# Minibinder mutants against a t-SNARE coiled-coil homology domain-containing protein

The target was a t-SNARE coiled-coil homology domain-containing protein from Pseudomonadota.

Target sequence: MDAITVRIREINVVTSTIASAVEEQSTATQEIVRNVAQAATGTAEVTSNIAGVAQASEDTGAAASQVLASASELSRQSEHLTSEVHRFLQSVRAA

Starting binder sequence: SKEIILRRAEKIEKILEESQVQLDIMAAILKKIKKNLKIGKKYDPEVAKKTEAFIKDIEAGMKILEDVMEAVDKLIKKIKKLIS

The predicted pose of the binder on its target:
């Protein structure tokens, strides 16, 4: 009993830490999306008459769009993760 | 019940796997951007400097996400042992 109670308290402390971290994850993911959009805009505005720079600028713009798509998917997954972790912890508390 | 807890753990594990795939994709793409940045730095150092700063911010966010994913994975494993 006492050992199980101590472990449940440890889980509750870890749970609170993870809930806070998941909220930080959501914020970090949104900042990633914002920063990628700014990087993509800056890269798209780079122009040069020198072929090597023009090619690198095009490749970077395409890559930035791909990072934006991945970051958007991560944002969706972060929201889903938050919801599922919350449900998981409620299930553990009910047991 | 134990079955509900295990089912929810499986859902979380799937989300972690999908998130890891996206992180791996982002890491590979950032590697490409860094390579092209070496070229752009020569011809437009101001844009290159801004891009470097954004890459650092993205990598910092990716690290936070990786740490959270690891912590959640450890929590699930710990609870699975407690209910086994």

All structures and outcomes here were computed predictions, and none was confirmed by experiment.

## 1. p.Ile15Met

Binder Ile15, in helix 1, had no assignable contacts because the starting design could not be placed reliably on the target. For predicted binding, p.Ile15Met was likely a wash. The mutant's placement was also uncertain, so this exchange of hydrophobic side chains revealed little. The starting design remained the incumbent, the best design so far and the parent of the next mutant.

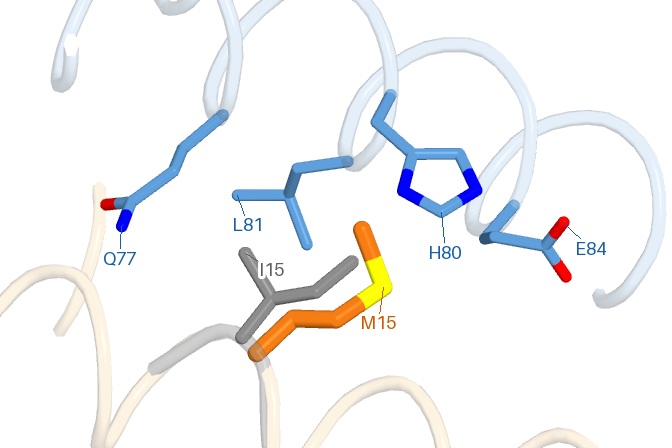
p.Ile15Met with target Gln77, His80, Leu81 and Glu84, showing the old side chain in gray, the new one in orange and target residues in blue. Throughout, dashed lines are the polar contacts of just the one model drawn; the description keeps to bonds found in a majority of the models.

## 2. p.Ile12Arg

The binder was changed by p.Ile12Arg, at a helix 1 position with no known partners. What followed was a predicted impairment of binding. No dependable pose emerged to explain it, although a long, charged side chain may have suited the site less well than a compact hydrophobic one.

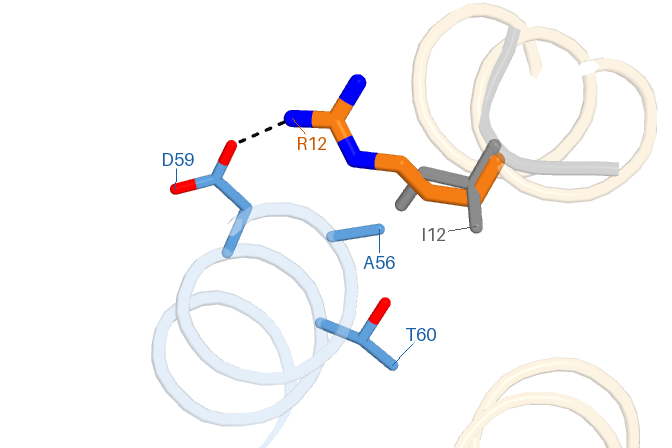
p.Ile12Arg with target Ala56, Asp59 and Thr60.

## 3. p.Glu18Asp + p.Leu75Ile

This mutant shortened an acidic side chain in helix 1 and moved a hydrophobic branch in helix 2, both at binder positions with undefined contacts. With p.Glu18Asp + p.Leu75Ile, the complex was expected to form about as readily as before. These conservative mutations left the pose unresolved and were dropped.

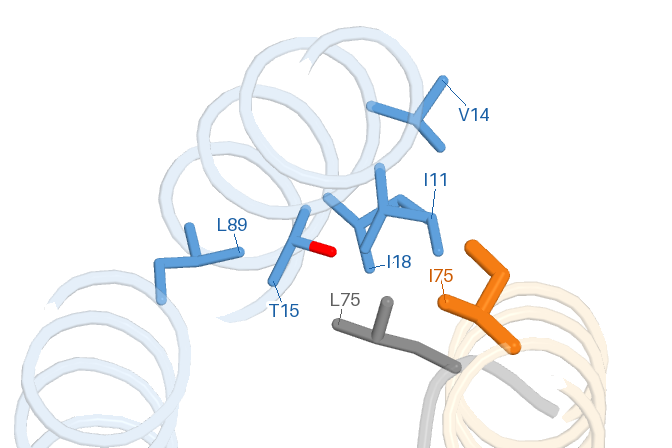
p.Leu75Ile with target Ile11, Val14, Thr15, Ile18 and Leu89.

## 4. p.Tyr43Phe + p.Val68Met

Binder Tyr43 in helix 1 and Val68 in helix 2 had no established partners. Of the incumbent and the p.Tyr43Phe + p.Val68Met mutant, neither was clearly the better predicted binder. Removing a hydroxyl and lengthening a hydrophobic side chain gave no interpretable interface, and the incumbent stayed.

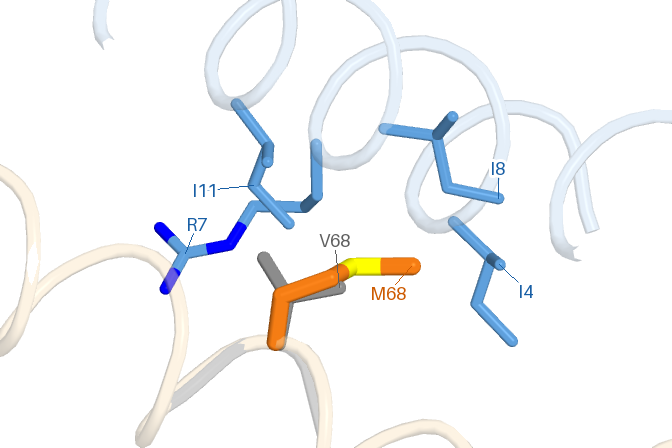
p.Val68Met with target Ile4, Arg7, Ile8 and Ile11.

## 5. p.Gly40Phe + p.Val47Arg

Binder Gly40 and Val47 lay on either side of the turn between the helices, with unknown target contacts. The binder bearing p.Gly40Phe + p.Val47Arg was predicted to engage the target more tightly than the incumbent did, and replaced it.

A well-defined pose now appeared. Binder Phe40 rested against target Ala56 and Ser57, while binder Arg47 hydrogen-bonded to that serine. A broad ring over small residues and a polar link beside it plausibly anchored this end, but the two mutations' contributions could not be separated.

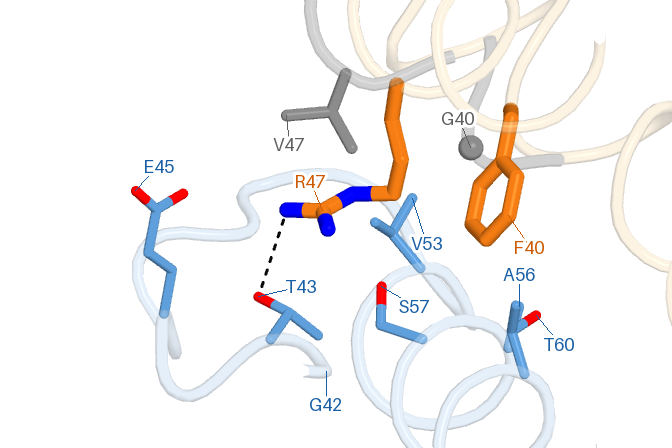
p.Gly40Phe + p.Val47Arg with target Gly42, Thr43, Glu45, Val53, Ala56, Ser57 and Thr60.

## 6. p.Val68Tyr

Binder Val68, in helix 2, touched target Gln25. The outcome of p.Val68Tyr was a predicted gain in binding, and the mutation was carried forward.

The tyrosine reached target Ile18, Val22, Gln25 and Leu81 and hydrogen-bonded to Thr82. Its ring probably covered hydrophobic surface beyond valine's reach while its hydroxyl found a polar partner. Among other shifts, binder Leu75 met target Leu89, and binder Arg47 gained a hydrogen bond to the backbone of target Gly42.

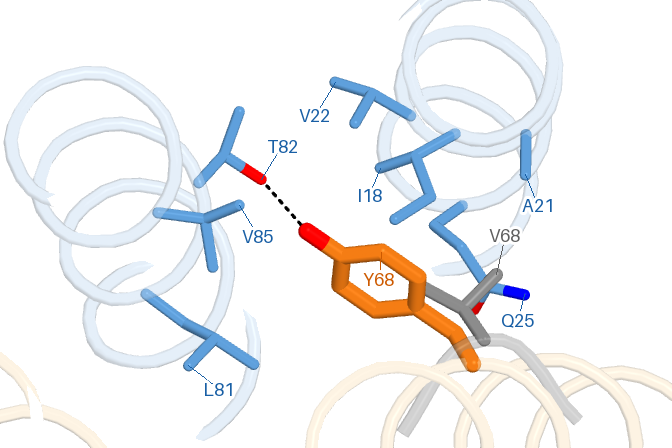
p.Val68Tyr with target Ile18, Val22, Gln25, Leu81 and Thr82.

## 7. p.Tyr68Trp

Binder Tyr68 lay against target Ile18, Val22, Gln25 and Leu81 and hydrogen-bonded to Thr82. In the prediction, p.Tyr68Trp was likely a setback. Tryptophan kept only target Leu81, and binder Ile64 lost touch with target Gln25. The site apparently rewarded tyrosine's shape and hydroxyl more than aromatic bulk.

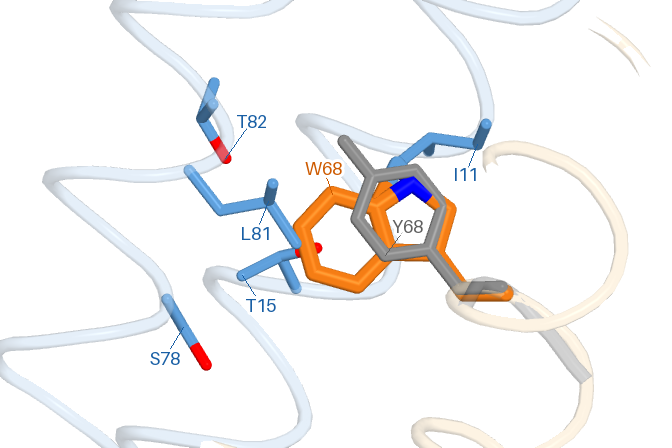
p.Tyr68Trp with target Ile11, Thr15, Ser78, Leu81 and Thr82.

## 8. p.Ile39Gly

The binder was changed by p.Ile39Gly, late in helix 1, where isoleucine had covered target Val53 and Ala56. Modelled binding was impaired as a result. Glycine made no lasting contact, and binder Tyr43 also parted from target Ile50 and Val53. Lost hydrophobic packing was the likely cause, perhaps compounded by glycine's tendency to loosen a helix.

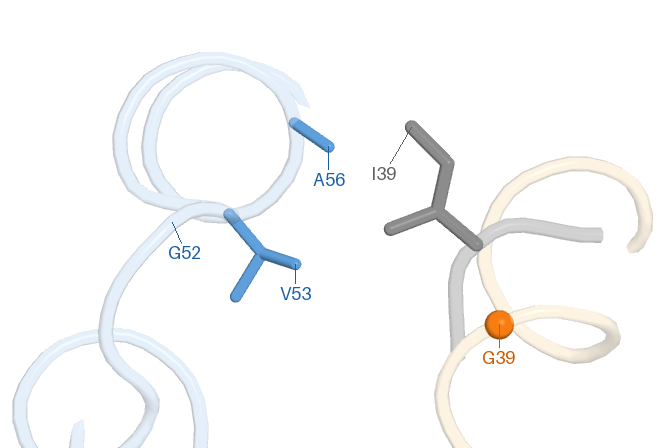
p.Ile39Gly with target Gly52, Val53 and Ala56.

## 9. p.Arg8Phe + p.Ile12His

Early in helix 1, binder Arg8 touched target Phe88 and the like-charged Arg87 and hydrogen-bonded to Ser91. Binder Ile12 sat among target Glu84, Val85 and Phe88. With p.Arg8Phe + p.Ile12His, the complex was expected to form far less readily.

The mutant could no longer be placed reliably. Any relief of charge repulsion was presumably outweighed by losing the hydrogen bond, the isoleucine's fit or both.

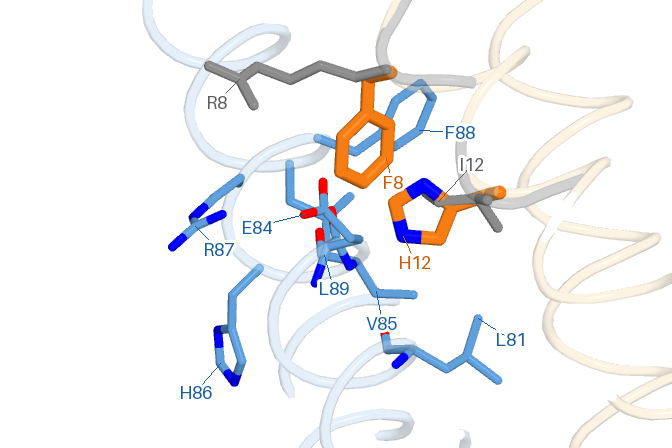
p.Arg8Phe + p.Ile12His with target Leu81, Glu84, Val85, Arg87 and Phe88.

## 10. p.Leu65Gln

Binder Leu65, in helix 2, leaned on target Leu74. Of the incumbent and the p.Leu65Gln mutant, the better predicted binder was the mutant by a wide margin, and it became the incumbent.

Glutamine retained target Leu74 and added a hydrogen bond to Ser78, while binder Phe54 exchanged target Ala39 for Ala64. A polar amide may have suited the serine's surroundings better than leucine did, although this comparison did not show that the hydrogen bond itself was responsible.

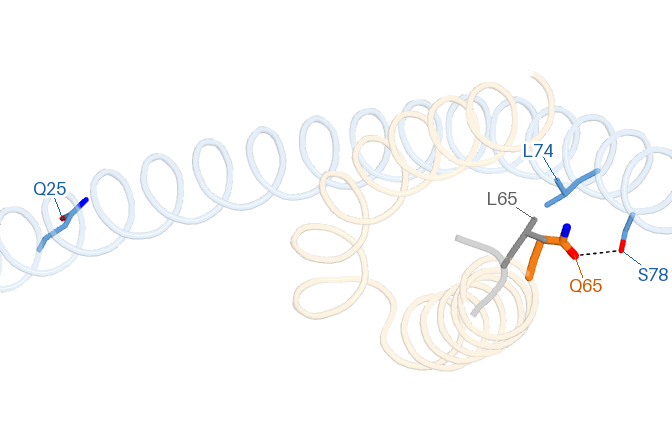
p.Leu65Gln with target Gln25, Leu74 and Ser78.

## 11. p.Glu18Asp

Binder Glu18, in helix 1, only grazed target Gln77. The binder bearing p.Glu18Asp was predicted to engage the target about as tightly as the incumbent did, and was not kept. Aspartate made the same marginal contact, suggesting that the acid's length mattered little at this edge of the interface.

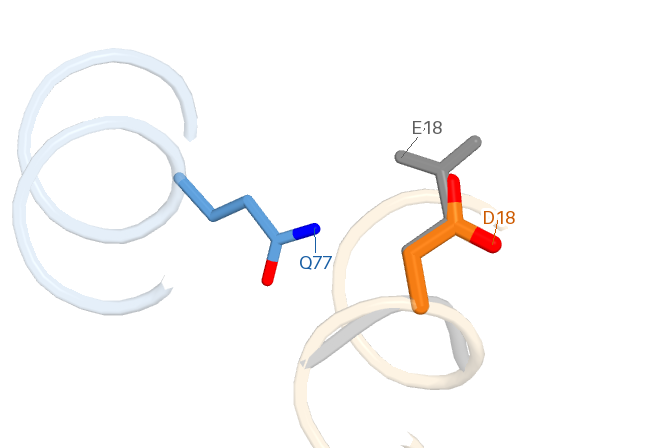
p.Glu18Asp with target Gln77.

## 12. p.Ile12Tyr

Binder Ile12 was still nestled against target Glu84, Val85 and Phe88. The outcome of p.Ile12Tyr was a large predicted loss of binding. No trustworthy pose remained from which to read contacts. Like the earlier arginine and histidine, tyrosine was bulkier and more polar than isoleucine, and probably fitted this patch poorly.

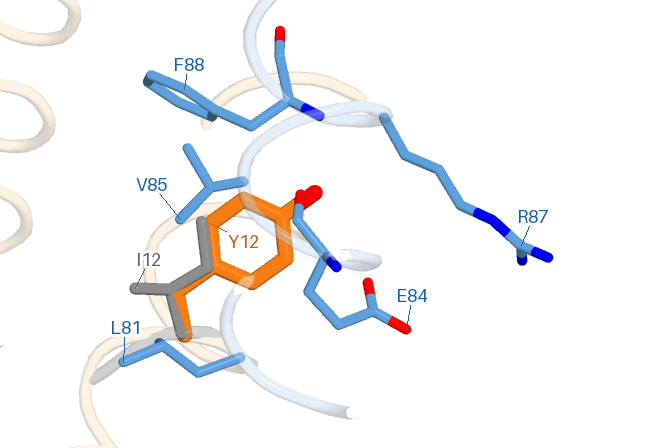
p.Ile12Tyr with target Leu81, Glu84, Val85, Arg87 and Phe88.

## 13. p.Ile25Leu

Binder Ile25, midway along helix 1, made only glancing contact with target Ser70. For computed binding, p.Ile25Leu was likely a wash, so the incumbent stayed. Leucine brushed the same serine, and the position seemed too peripheral for its branching to matter.

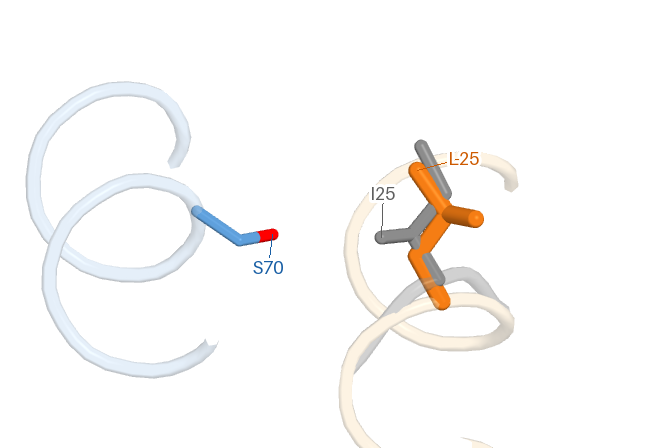
p.Ile25Leu with target Ser70.

## 14. p.Ile12Asn

The binder was changed by p.Ile12Asn, which put a small amide where isoleucine had met target Glu84, Val85 and Phe88. What followed was weaker predicted binding.

Asparagine touched target Leu81, Glu84 and Val85 and hydrogen-bonded to the Val85 backbone, but no longer reached Phe88. Binder Arg8 traded its hydrogen bond with target Ser91 for a salt bridge to Glu84. The new polar links apparently could not replace hydrophobic packing, so a modest size alone was not enough here.

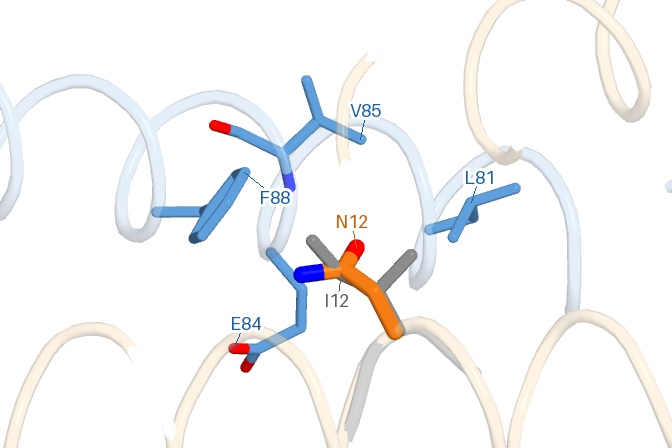
p.Ile12Asn with target Leu81, Glu84, Val85 and Phe88.

## 15. p.Ile39Pro + p.Phe54Ile

Binder Ile39 in helix 1 touched target Val53, and binder Phe54 in helix 2 covered target Ala64, Val67 and Leu68. With p.Ile39Pro + p.Phe54Ile, the complex was expected to form much less readily.

Proline held no stable contact, and the new isoleucine met target Asn35, Gln38 and Ala39 instead. Binder Asn36 and Phe40 both lost target Ala56. Proline may have distorted the helix while loss of the ring vacated a hydrophobic patch, but neither mutation was tested alone.

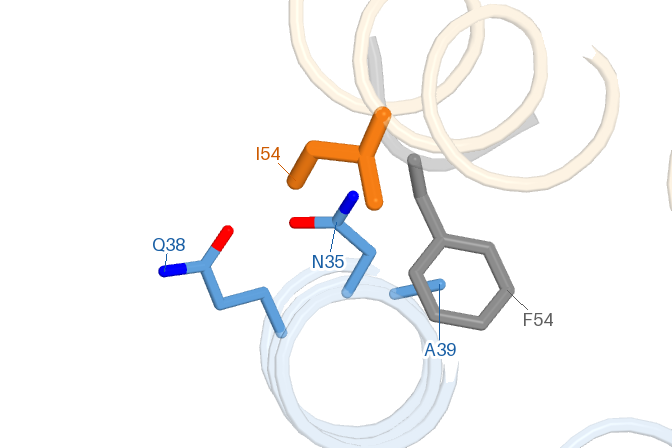
p.Phe54Ile with target Asn35, Gln38 and Ala39.

## 16. p.Gln65Asn

Binder Gln65 touched target Leu74 and hydrogen-bonded to Ser78. Between the incumbent and the p.Gln65Asn mutant, the prediction favored neither, and glutamine stayed. The shorter amide kept the leucine contact but lost the hydrogen bond. The earlier gain at this position therefore probably owed more to replacing leucine with a polar residue than to that particular bond.

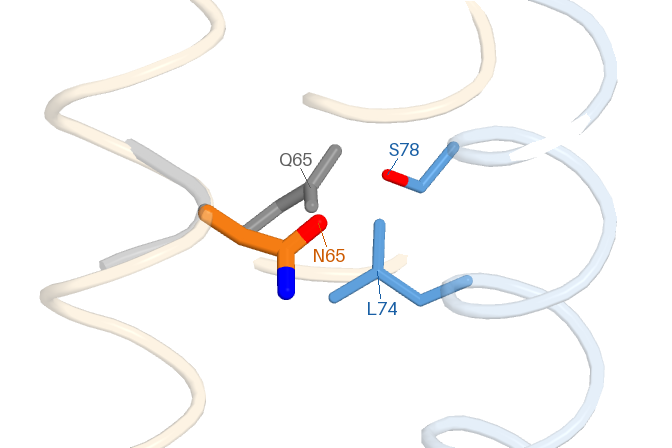
p.Gln65Asn with target Leu74 and Ser78.

## 17. p.Ile29Asn

Binder Ile29, in helix 1, lay against target Ala63, Gln66 and Val67. The binder bearing p.Ile29Asn was predicted to engage the target more tightly than the incumbent did, and took its place.

Asparagine kept target Ala63 and Gln66 but gave up Val67. Binder Ile33 gained target Ala64, and binder Gln22 packed against target Ser70 while losing a backbone hydrogen bond to it. The smaller, polar residue may have let its neighbors settle, though the contacts offered no clear explanation.

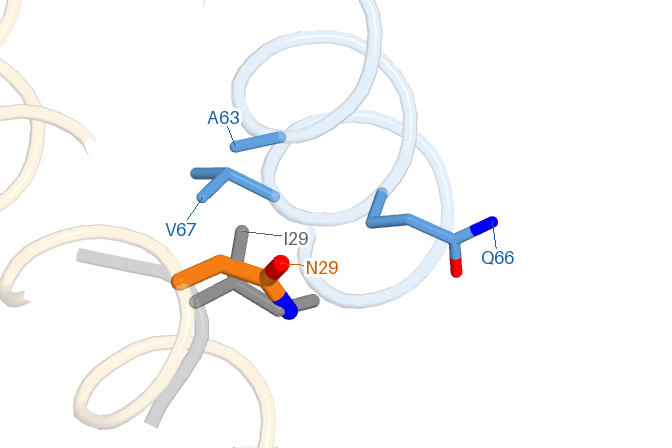
p.Ile29Asn with target Ala63, Gln66 and Val67.

## 18. p.Ser19Tyr + p.Gln65Asn

Binder Ser19, in helix 1, hydrogen-bonded to target Gln77 through both side chain and backbone, while binder Gln65 engaged target Leu74 and Ser78. The outcome of p.Ser19Tyr + p.Gln65Asn was a predicted loss of binding.

Tyrosine spread over target Leu74, Gln77, Ser78 and Leu81 but kept only the backbone hydrogen bond, and asparagine had no persistent partner. Since p.Gln65Asn alone had been neutral in the previous incumbent, the tyrosine or the combination was the likelier cause, perhaps through crowding.

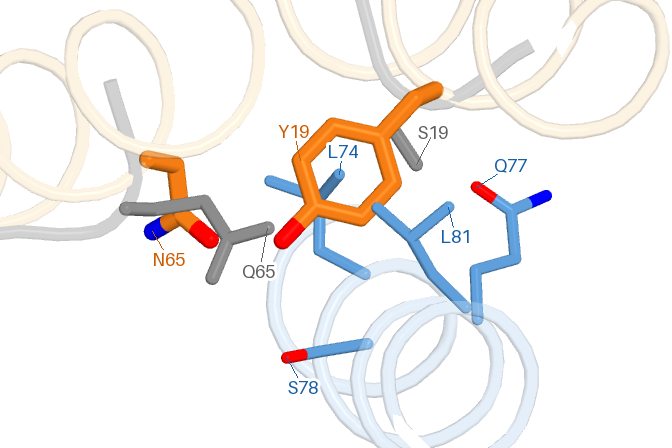
p.Ser19Tyr + p.Gln65Asn with target Leu74, Gln77, Ser78 and Leu81.

## 19. p.Met69Trp

Binder Met69, in helix 2, scarcely reached target Leu81. For modelled binding, p.Met69Trp was likely a setback. Tryptophan met target Leu74, and binder Ile12 picked up target Leu81. These added contacts did not explain the loss, although the large ring may have been awkward to accommodate.

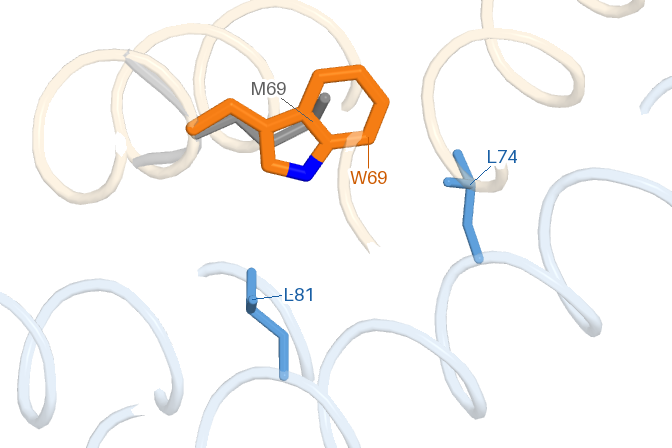
p.Met69Trp with target Leu74 and Leu81.

## Final design and target preferences

The best design was mutant 17, carrying p.Ile29Asn + p.Gly40Phe + p.Val47Arg + p.Leu65Gln + p.Val68Tyr. It was predicted to bind far better than the starting design, with a confidently modelled interface.

Final binder sequence: SKEIILRRAEKIEKILEESQVQLDIMAANLKKIKKNLKIFKKYDPERAKKTEAFIKDIEAGMKIQEDYMEAVDKLIKKIKKLIS

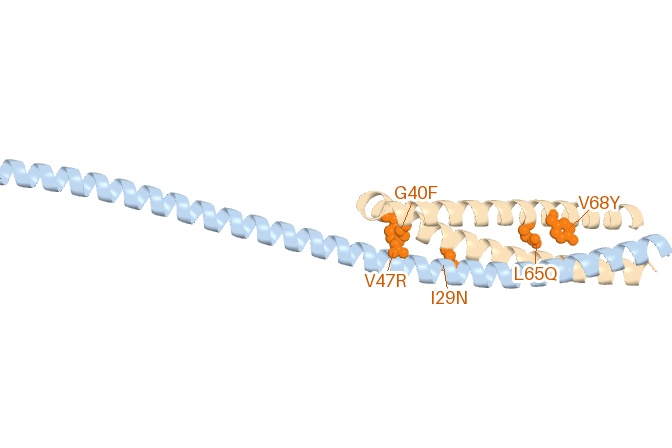
The whole final complex, with the target in pale blue, the binder in pale orange and side chains that differ from the start as orange spheres.

The predictions favored two binder helices lying along the target from Asn49 to Val92, with hydrophobic side chains meeting its nonpolar patches. Binder Ile5, Ile12, Ile76 and Ile79 surrounded target Phe88, and position 12 appeared to need a compact hydrophobic residue. In the middle, binder Phe54 covered target Ala64, Val67 and Leu68. Near the turn, the favored binder had Ile39 against target Val53, with its jointly introduced Phe40 and Arg47 around target Ser57.

Polar groups were favored at selected binder sites: asparagine at 29 beside target Gln66, either amide at 65 near target Leu74 and Ser78, and tyrosine at 68 across target Leu81 and Thr82. Peripheral binder positions 18 and 25 tolerated conservative swaps without benefit. The predictions argued against bulky or polar residues at binder position 12, helix-breaking residues at 39, tryptophan at 68 or 69, and tyrosine at 19 together with asparagine at 65.